Which mutations improve a 90-residue minibinder against a YCII-related domain protein?

The target is the YCII-related domain protein from Actinomycetes.

Target sequence: MKYLLIMHMDPALWESLAAERQQEVFDGHDTFQEVIRESGEMVVTKALDFPVNTVTVKVRNGAVETAQGPYVPHESFLCGYYVVDVPSKERAVELAALIPDAKLTAVEVREVIHEAGAVV
Starting minibinder: GSYKLTKKQKKRLSEIAEERAKNGGKGAKALEKKDGDYSVKLFPMISKKGKLKFIVNIDSPDSPFPLKLVDLEKLEELAEEDPLVRAVLQ

Predicted starting complex, target first:
């Protein structure tokens, strides 16, 4: 079963952390990736740009409208994700708890029910 | 002194790792010990190459994100250095 582990980060909280604490978060992600590579559970990971650099796009009455920033204003935003292939939801939750973001903000665990992609 | 796991402890850790690989943690839980604000969770695992490994998650005020992936020899070194790691193995 594949699960999306969705990391959320509060930009204000992140900027408030000392550089040493930020480095610990990066190091924790490196080790987490090593863990899921060694177990064979890793599918993919992506880190995203800061939410202030988001462009929201809508089409209304045939017109393309753009706005700077996320569609839903909030204190924290999707900052990255993992896709893991695991034998159970309990394992996905256990893995999510090892991600540094779970201690700072939160990690959402959501099952992948459909996938399609380009061959590259 | 040097910390060494007994034959019985090694067999138990291996059995937990095998069960966890089969059942994704449902059949055998991680080992855990706490001392105030410090906690250690130990997750025995089988790598995709079939090797016994250990995920060590230490939660402390000084280093809240120290996740490690270690083999048995390194686990013994950690247990020698950290009484709470030693306690979780007992």
């Amino acid at each position: 079963m594949k699960y999306l582990l969705i990391m959320h980060m509060d930009p204000a909280l992140w900027e408030s952390l000392a550089a040493e604490r930020q480095q610990e978060v990066f190091d924790g992600h490196d080790t987490f990736q090593e863990v899921i590579r060694e177990s064979g559970e890793m599918v993919v990971t992506k880190a995203l740009d800061f939410p202030v650099n988001t462009v929201t796009v809508k089409v209304r009455n045939g017109a393309v409208e753009t706005a700077q920033g996320p569609y839903v204003p909030h204190e924290s935003f999707l900052c990255g994700y993992y896709v893991v292939d695991v034998p159970s939801k309990e394992r996905a939750v256990e893995l999510a708890a090892l991600i540094p973001d779970a201690k700072l903000t939160a990690v959402e665990v959501r099952e992948v029910i459909h996938e399609a992609g380009a061959v590259v | 002194g040097s910390y060494k796991l007994t034959k019985k402890q090694k067999k138990r850790l291996s059995e937990i790792a095998e069960e966890r690989a089969k059942n994704g943690g449902k059949g055998a839980k991680a080992l855990e010990k706490k001392d105030g604000d410090y906690s250690v969770k130990l997750f025995p695992m089988i790598s995709k190459k079939g090797k016994l490994k250990f995920i060590v998650n230490i939660d402390s005020p000084d280093s809240p994100f120290p996740l490690k992936l270690v083999d048995l020899e390194k686990l013994e070194e950690l247990a020698e250095e950290d009484p709470l790691v030693r306690a979780v193995l007992q």

The structures and the binding outcomes discussed here all come from computation; none of them has been measured in an experiment.

1. The first mutation is Asn57Asp, on the binder's third strand. The mutant is a better predicted binder than the starting design, so it becomes the best design so far. Asn57 rests against the target's Leu98 and does little else. Asp57 keeps that contact and adds a modelled salt bridge with the target's Lys103, a partner that the binder's Asp59 gives up in the same model. The likely reason is charge: an acid at position 57 can pair with a nearby lysine, which a neutral asparagine cannot do.

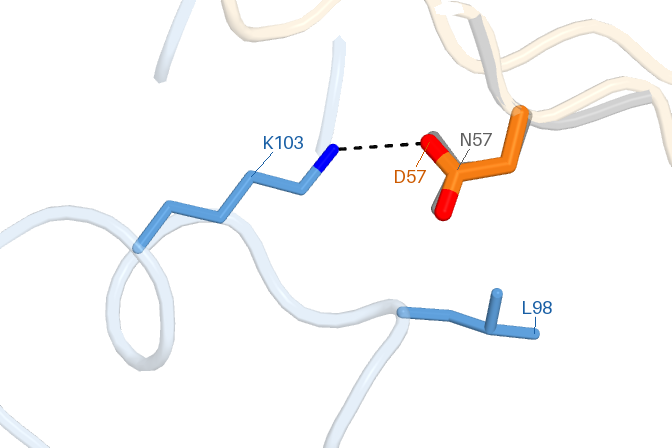
Close-up of Asn57Asp, with the old side chain in gray, the new one in orange and the target's Leu98 and Lys103 in blue. Each close-up shows one of several predicted models, with close polar atoms joined by dashes; the text counts only contacts that most of the models share.

2. Next comes Met45Gln, on the binder's second strand. This mutant is a poorer predicted binder than the best design so far, and Met45 stays. The methionine lies against Glu38 and Ser39, near the end of a target helix. Glutamine leaves both and instead forms a modelled hydrogen bond to the target's Arg91. One new polar contact does not seem to make up for the lost packing, perhaps because methionine's greasy side chain gains more from being buried than glutamine's polar one.

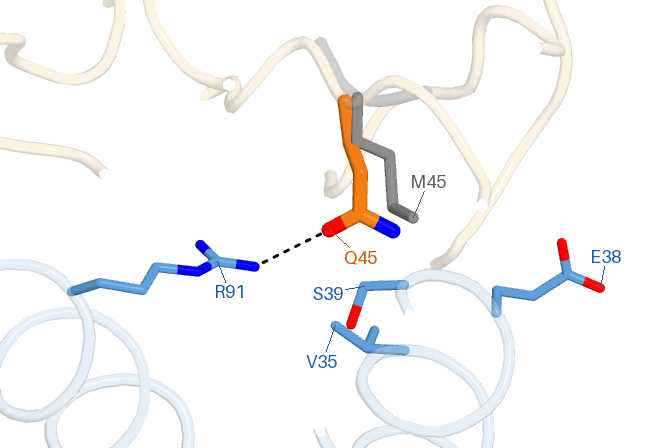
Close-up of Met45Gln, with the target's Val35, Glu38, Ser39 and Arg91 drawn.

3. Ser47Thr sits two residues further along the same strand. It is a better predicted binder than the best design so far, and the mutation is carried forward. Ser47 already touches the target's Glu38, and Thr47 still does. The binder's Lys53, on the neighbouring strand, now lies against Glu38 as well. Threonine keeps serine's hydroxyl and adds a methyl group, so a little more contact surface around Glu38 is a reasonable inference for the gain.

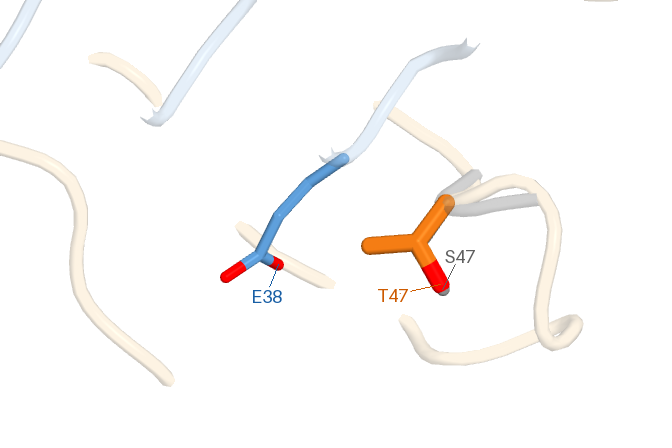
Close-up of Ser47Thr, with the target's Glu38 drawn.

4. Leu69Gln changes a residue on the binder's fourth strand. The mutant is a much poorer predicted binder, and the leucine is kept. Leu69 nestles against Glu34, Val35 and Glu38, along one face of a target helix. The glutamine cannot be placed with any confidence in the model, so its contacts can't be read. The probable cause is polarity: glutamine is about as large as leucine, but it pays a cost for being buried beside Val35 that leucine does not.

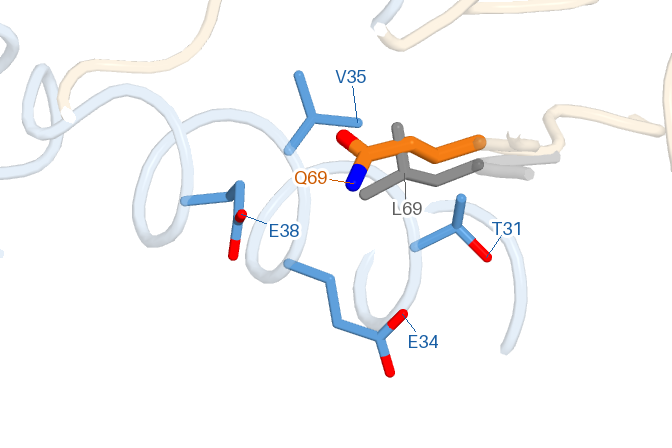
Close-up of Leu69Gln, with the target's Thr31, Glu34, Val35 and Glu38 drawn.

5. Lys48Arg is in the loop that follows the second strand. Its predicted binding is about level with the best design so far, which therefore stays as it was. Lys48 pairs backbone to backbone with the target's Glu38, while its side chain lies along Ser39 and Gly40. Arg48 does all of this too. Both side chains are long and positively charged, and the backbone pairing does not depend directly on either of them, so the lack of change is unsurprising.

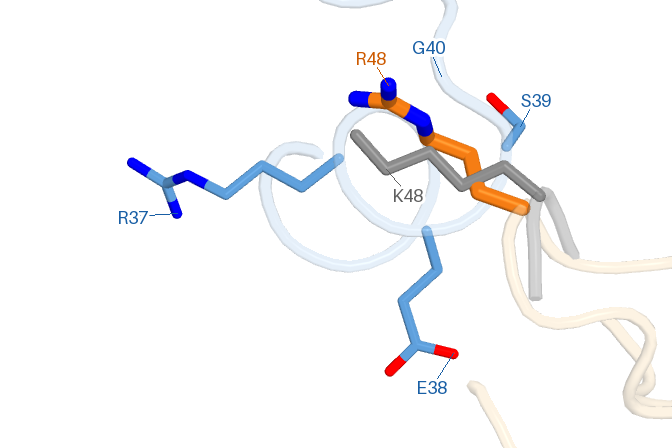
Close-up of Lys48Arg, with the target's Arg37, Glu38, Ser39 and Gly40 drawn.

6. Arg20His lies on the binder's first helix. It is a poorer predicted binder than the best design so far, and Arg20 remains. The arginine forms a modelled salt bridge with the target's Glu94, even though it sits close to Arg91, which carries the same charge. His20 touches both residues and keeps a hydrogen bond to Glu94, but the salt bridge is gone. Contacts also shift elsewhere: the binder's Phe43 loses Glu94 and Asp57 loses Leu98. Histidine is shorter and usually carries little positive charge, which probably weakens its hold on the glutamate.

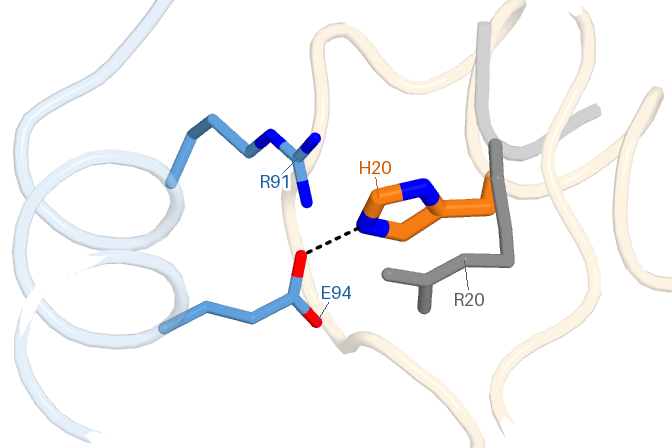
Close-up of Arg20His, with the target's Arg91 and Glu94 drawn.

7. Lys68Glu reverses a charge at the start of the binder's fourth strand. The mutant is no better or poorer as a predicted binder, to within the resolution of the ranking, and the best design so far is unchanged. Lys68 only grazes the target's Thr31, and so does Glu68. A few contacts appear elsewhere, including a salt bridge from the binder's Asp59 to the target's Lys103, without any visible benefit. A side chain this peripheral probably has little influence, whichever charge it carries.

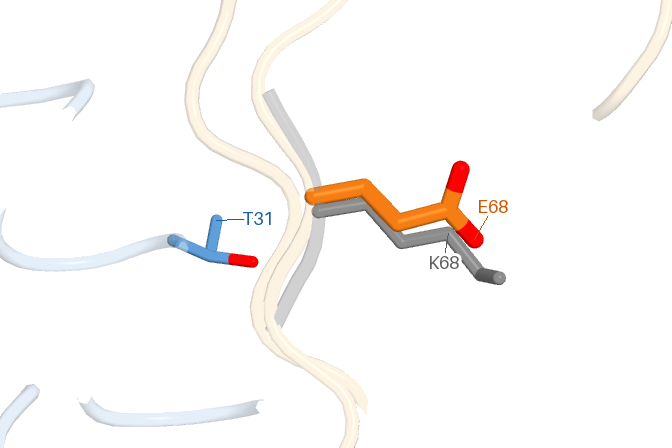
Close-up of Lys68Glu, with the target's Thr31 drawn.

8. Gly25Phe puts a large aromatic residue into the loop after the binder's first helix. It is a much better predicted binder than the best design so far and takes its place. Gly25 has no lasting contact with the target. Phe25 covers Pro87 and Arg91, at a spot where a target loop leads into a helix. The cost is small: Met45 no longer touches Glu38. The gain plausibly comes from filling an empty patch, since a flat aromatic ring suits both a proline and the side chain of an arginine.

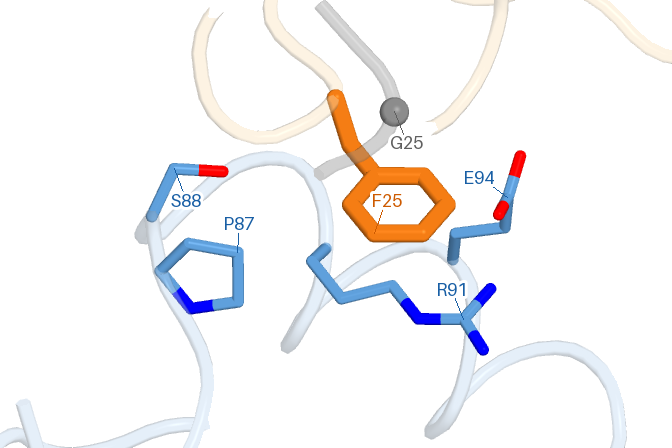
Close-up of Gly25Phe, with the target's Pro87, Ser88, Arg91 and Glu94 drawn.

9. Phe25Val tries a smaller hydrophobic residue at that same loop position. This is a poorer predicted binder, so Phe25 stays. The phenylalanine covers the target's Pro87 and Arg91, whereas Val25 touches Glu90 and Glu94 instead. Two neighbouring contacts with the target's Ser88 also vanish: a hydrogen bond from the backbone of the binder's Gly24, and packing by its Lys26. Valine is probably too small to cover the proline and arginine, and it ends up beside two charged acids that offer a hydrophobic side chain little.

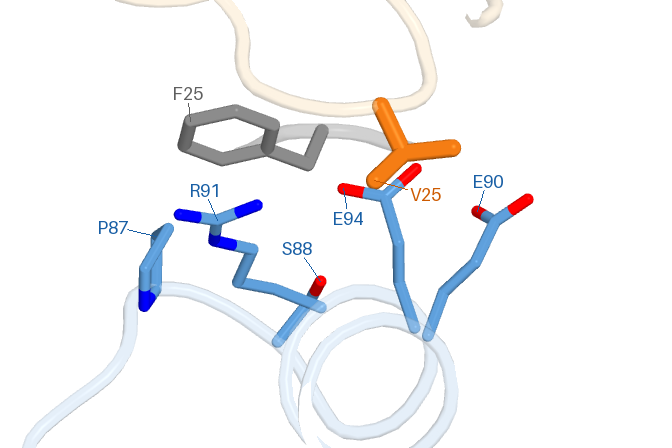
Close-up of Phe25Val, with the target's Pro87, Ser88, Glu90, Arg91 and Glu94 drawn.

10. Arg20Ala returns to the first helix and cuts the side chain back to a methyl group. The result is a much poorer predicted binder than the best design so far, and the arginine is retained. The modelled salt bridge between Arg20 and the target's Glu94 disappears, and Ala20 has no steady contact of its own. The nearby loop rearranges: Phe25 leaves Pro87 and moves onto Glu94, while Lys26 swaps Ser88 for a salt bridge with Glu90. The most likely loss is the charge facing Glu94, which the new contacts do not appear to repay.

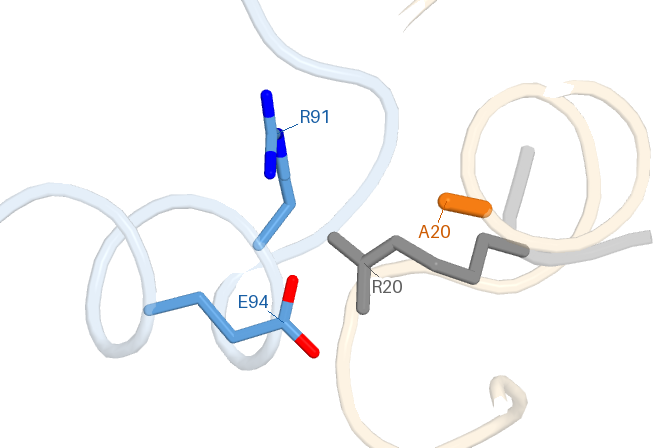
Close-up of Arg20Ala, with the target's Arg91 and Glu94 drawn.

11. Arg20Lys keeps the positive charge at this position. Even so, it is a much poorer predicted binder, and the best design so far keeps its arginine. Lys20 still forms the modelled salt bridge with the target's Glu94, so losing that pairing cannot be the explanation. What does change is next door, where the binder's Gly24 and Lys26 both lose their contacts with Ser88. Why so mild a swap should cost so much is not clear from the contacts alone.

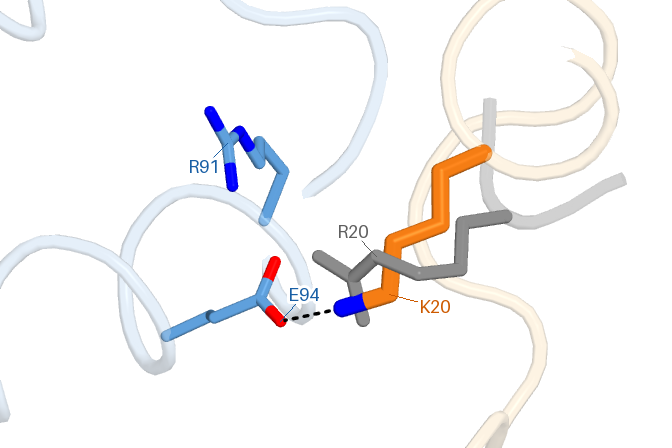
Close-up of Arg20Lys, with the target's Arg91 and Glu94 drawn.

12. Arg20Asn replaces the same arginine with a short, neutral, polar residue. It too is a much poorer predicted binder, and Arg20 stays in place. The model gives no trustworthy position for Asn20, so there are no new contacts to compare with the old salt bridge to the target's Glu94. Asparagine has neither the reach nor the charge of arginine, which probably leaves the glutamate without a partner.

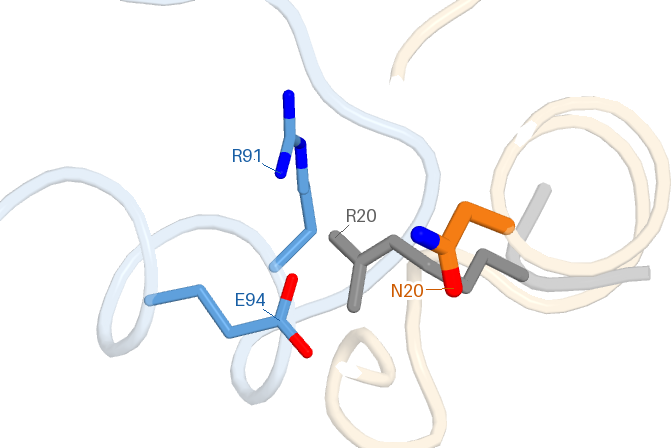
Close-up of Arg20Asn, with the target's Arg91 and Glu94 drawn.

13. Phe25Tyr keeps the aromatic ring in the loop and adds a hydroxyl group. The mutant is a poorer predicted binder than the best design so far, so phenylalanine is kept. Tyr25 touches the same two target residues, Pro87 and Arg91, and the binder's Asp59 even gains a salt bridge with Lys103. The listed contacts therefore do not account for the drop. The only chemical difference is the hydroxyl, which may be less welcome here than a plain ring.

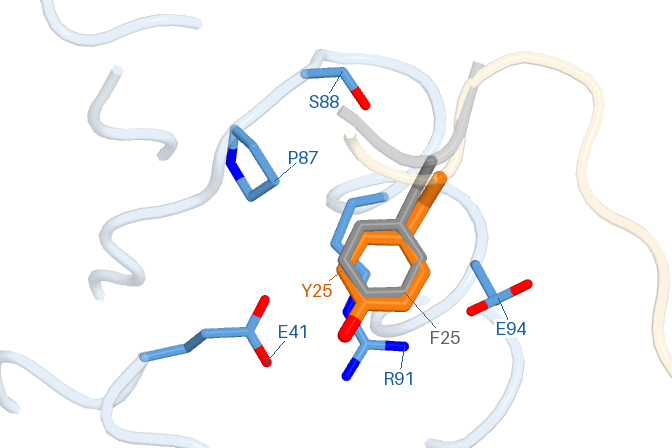
Close-up of Phe25Tyr, with the target's Pro87, Ser88, Arg91 and Glu94 among the residues drawn.

14. Met45Ser shortens the methionine on the second strand. This is a much poorer predicted binder, and Met45 is kept. In the best design so far, Met45 lies against the target's Ser39. Ser45 has no steady contact with the target at all. Serine is both small and polar, so it probably leaves a gap where the long hydrophobic side chain used to be.

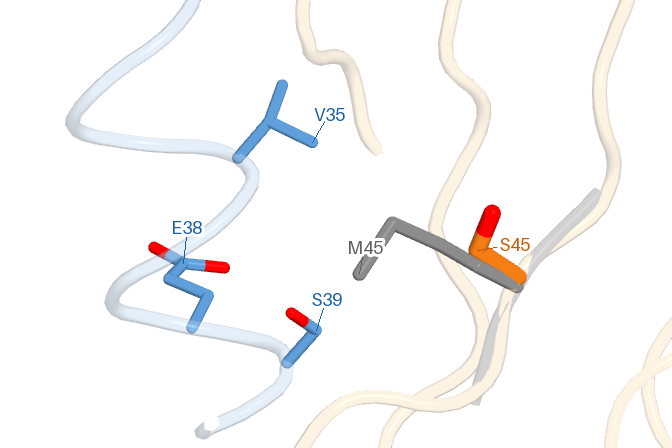
Close-up of Met45Ser, with the target's Val35, Glu38 and Ser39 drawn.

15. Leu69Phe goes back to the fourth strand with a larger hydrophobic residue. Its predicted binding is roughly equal to that of the best design so far, which keeps leucine. Phe69 touches the same target residues as Leu69: Glu34, Val35 and Glu38. Two contacts drop out elsewhere, from the binder's Lys53 to Glu38 and from its Phe65 to Pro100. The position seems able to accept an aromatic ring in place of a branched chain, as both are hydrophobic and bulky.

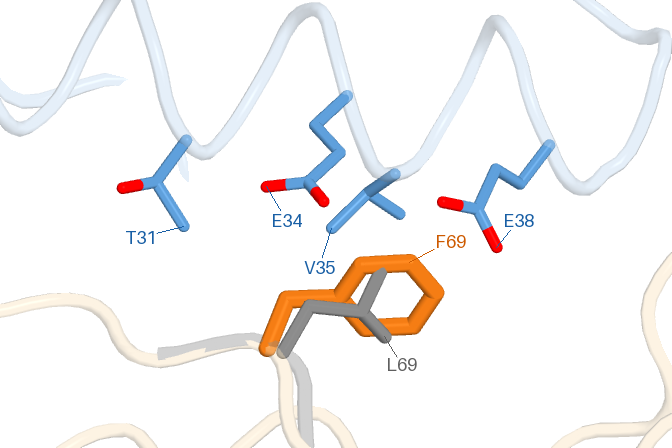
Close-up of Leu69Phe, with the target's Thr31, Glu34, Val35 and Glu38 drawn.

16. Leu67Met is in the loop just before that strand. The mutant is a poorer predicted binder, and Leu67 remains. The leucine sits among the target's Thr31, Phe32 and Leu98, and its backbone hydrogen-bonds to Thr31. Met67 preserves every one of these contacts, so they do not explain the loss. One possibility is that methionine, being more flexible, gives up more freedom when it is held in place.

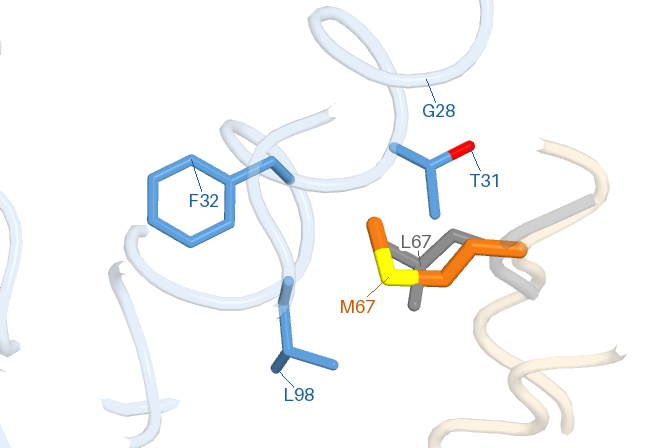
Close-up of Leu67Met, with the target's Gly28, Thr31, Phe32 and Leu98 drawn.

17. Phe43His swaps one ring for another on the second strand. It is a much poorer predicted binder than the best design so far, and the phenylalanine stays. Both Phe43 and His43 touch the target's Glu94 and Leu98, and Met45 even regains its contact with Glu38. The same neighbours are met by a different chemistry, though: histidine's ring is smaller and polar, and probably a worse companion for Leu98.

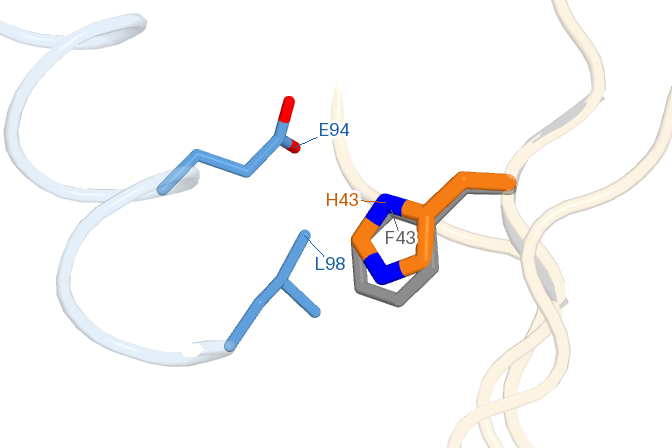
Close-up of Phe43His, with the target's Glu94 and Leu98 drawn.

18. Phe65Tyr alters a loop residue with many target neighbours. The mutant is on a par with the best design so far as a predicted binder, so Phe65 is kept. Phe65 is surrounded by Glu24, Val25, Pro100, Lys103 and Leu104 of the target. In the model, Tyr65 makes only slight contact with Glu24. So large a loss would be expected to hurt, and the contacts do not explain why it doesn't.

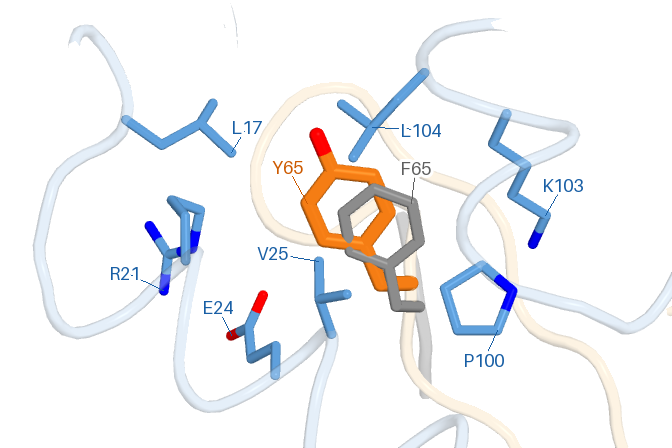
Close-up of Phe65Tyr, with the target's Glu24, Val25, Pro100, Lys103 and Leu104 among the residues drawn.

19. Lys48His revisits the loop after the second strand. Its predicted binding is much the same as before, and the best design so far does not change. Lys48 is held by backbone pairing with the target's Glu38. His48 keeps that pairing and also touches Glu38, Ser39 and Gly40, while Met45 regains Glu38. These extra contacts bring no clear benefit, perhaps because the backbone does most of the work here.

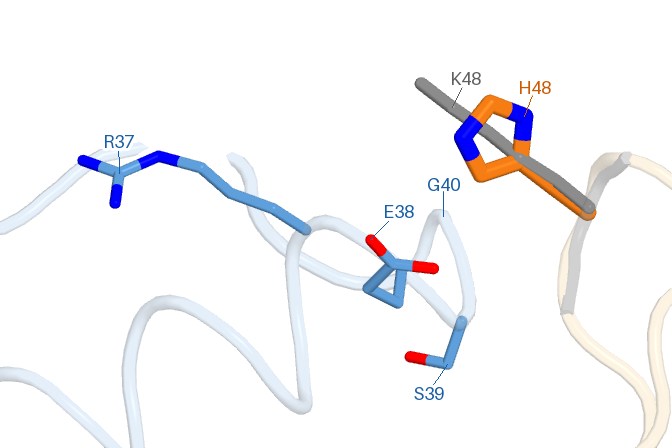
Close-up of Lys48His, with the target's Arg37, Glu38, Ser39 and Gly40 drawn.

The overall best design is therefore the starting minibinder with Gly25Phe/Ser47Thr/Asn57Asp, and it is a much better predicted binder than the start.

Final sequence: GSYKLTKKQKKRLSEIAEERAKNGFKGAKALEKKDGDYSVKLFPMITKKGKLKFIVDIDSPDSPFPLKLVDLEKLEELAEEDPLVRAVLQ

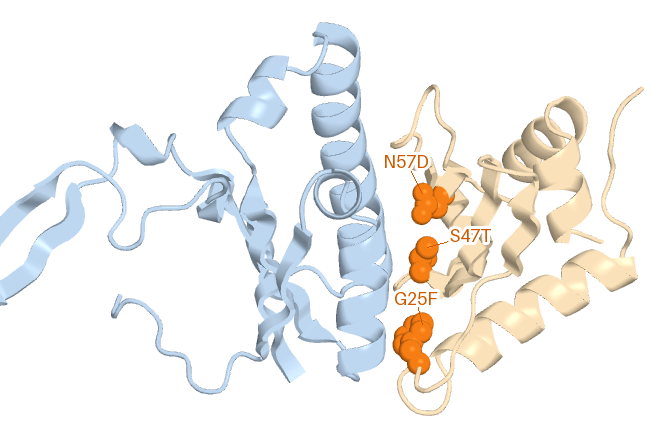
The whole final complex, with the target in pale blue, the binder in pale orange and the side chains that differ from the start as orange spheres.

What this target wants from a binder, as far as the predictions go, is a hydrophobic core with well-placed charges around it. Position 69 favors a bulky hydrophobic side chain against the target's Glu34, Val35 and Glu38: leucine and phenylalanine do equally well, and glutamine does badly. Position 45 favors methionine over glutamine or serine, and position 43 favors phenylalanine over histidine. At position 67 leucine is preferred even to methionine, while position 65 accepts either phenylalanine or tyrosine.

In the loop after the first helix, position 25 favors phenylalanine over the target's Pro87 and Arg91. Glycine leaves that patch bare, and valine and tyrosine are both poorer. Position 20 favors arginine, facing Glu94. Histidine, alanine, lysine and asparagine all lose out, and since lysine keeps the salt bridge, charge alone is not enough. Aspartate at position 57 suits Lys103, and threonine at position 47 is a modest change that helps beside Glu38.

Positions 48 and 68 tolerate the changes tried, so they are sensible places to adjust other properties. The predictions advise against putting polar side chains into the hydrophobic positions 43, 45 and 69, and against trimming Arg20. They also warn against judging a mutant by its contacts alone, since several keep their contacts and still come out poorer.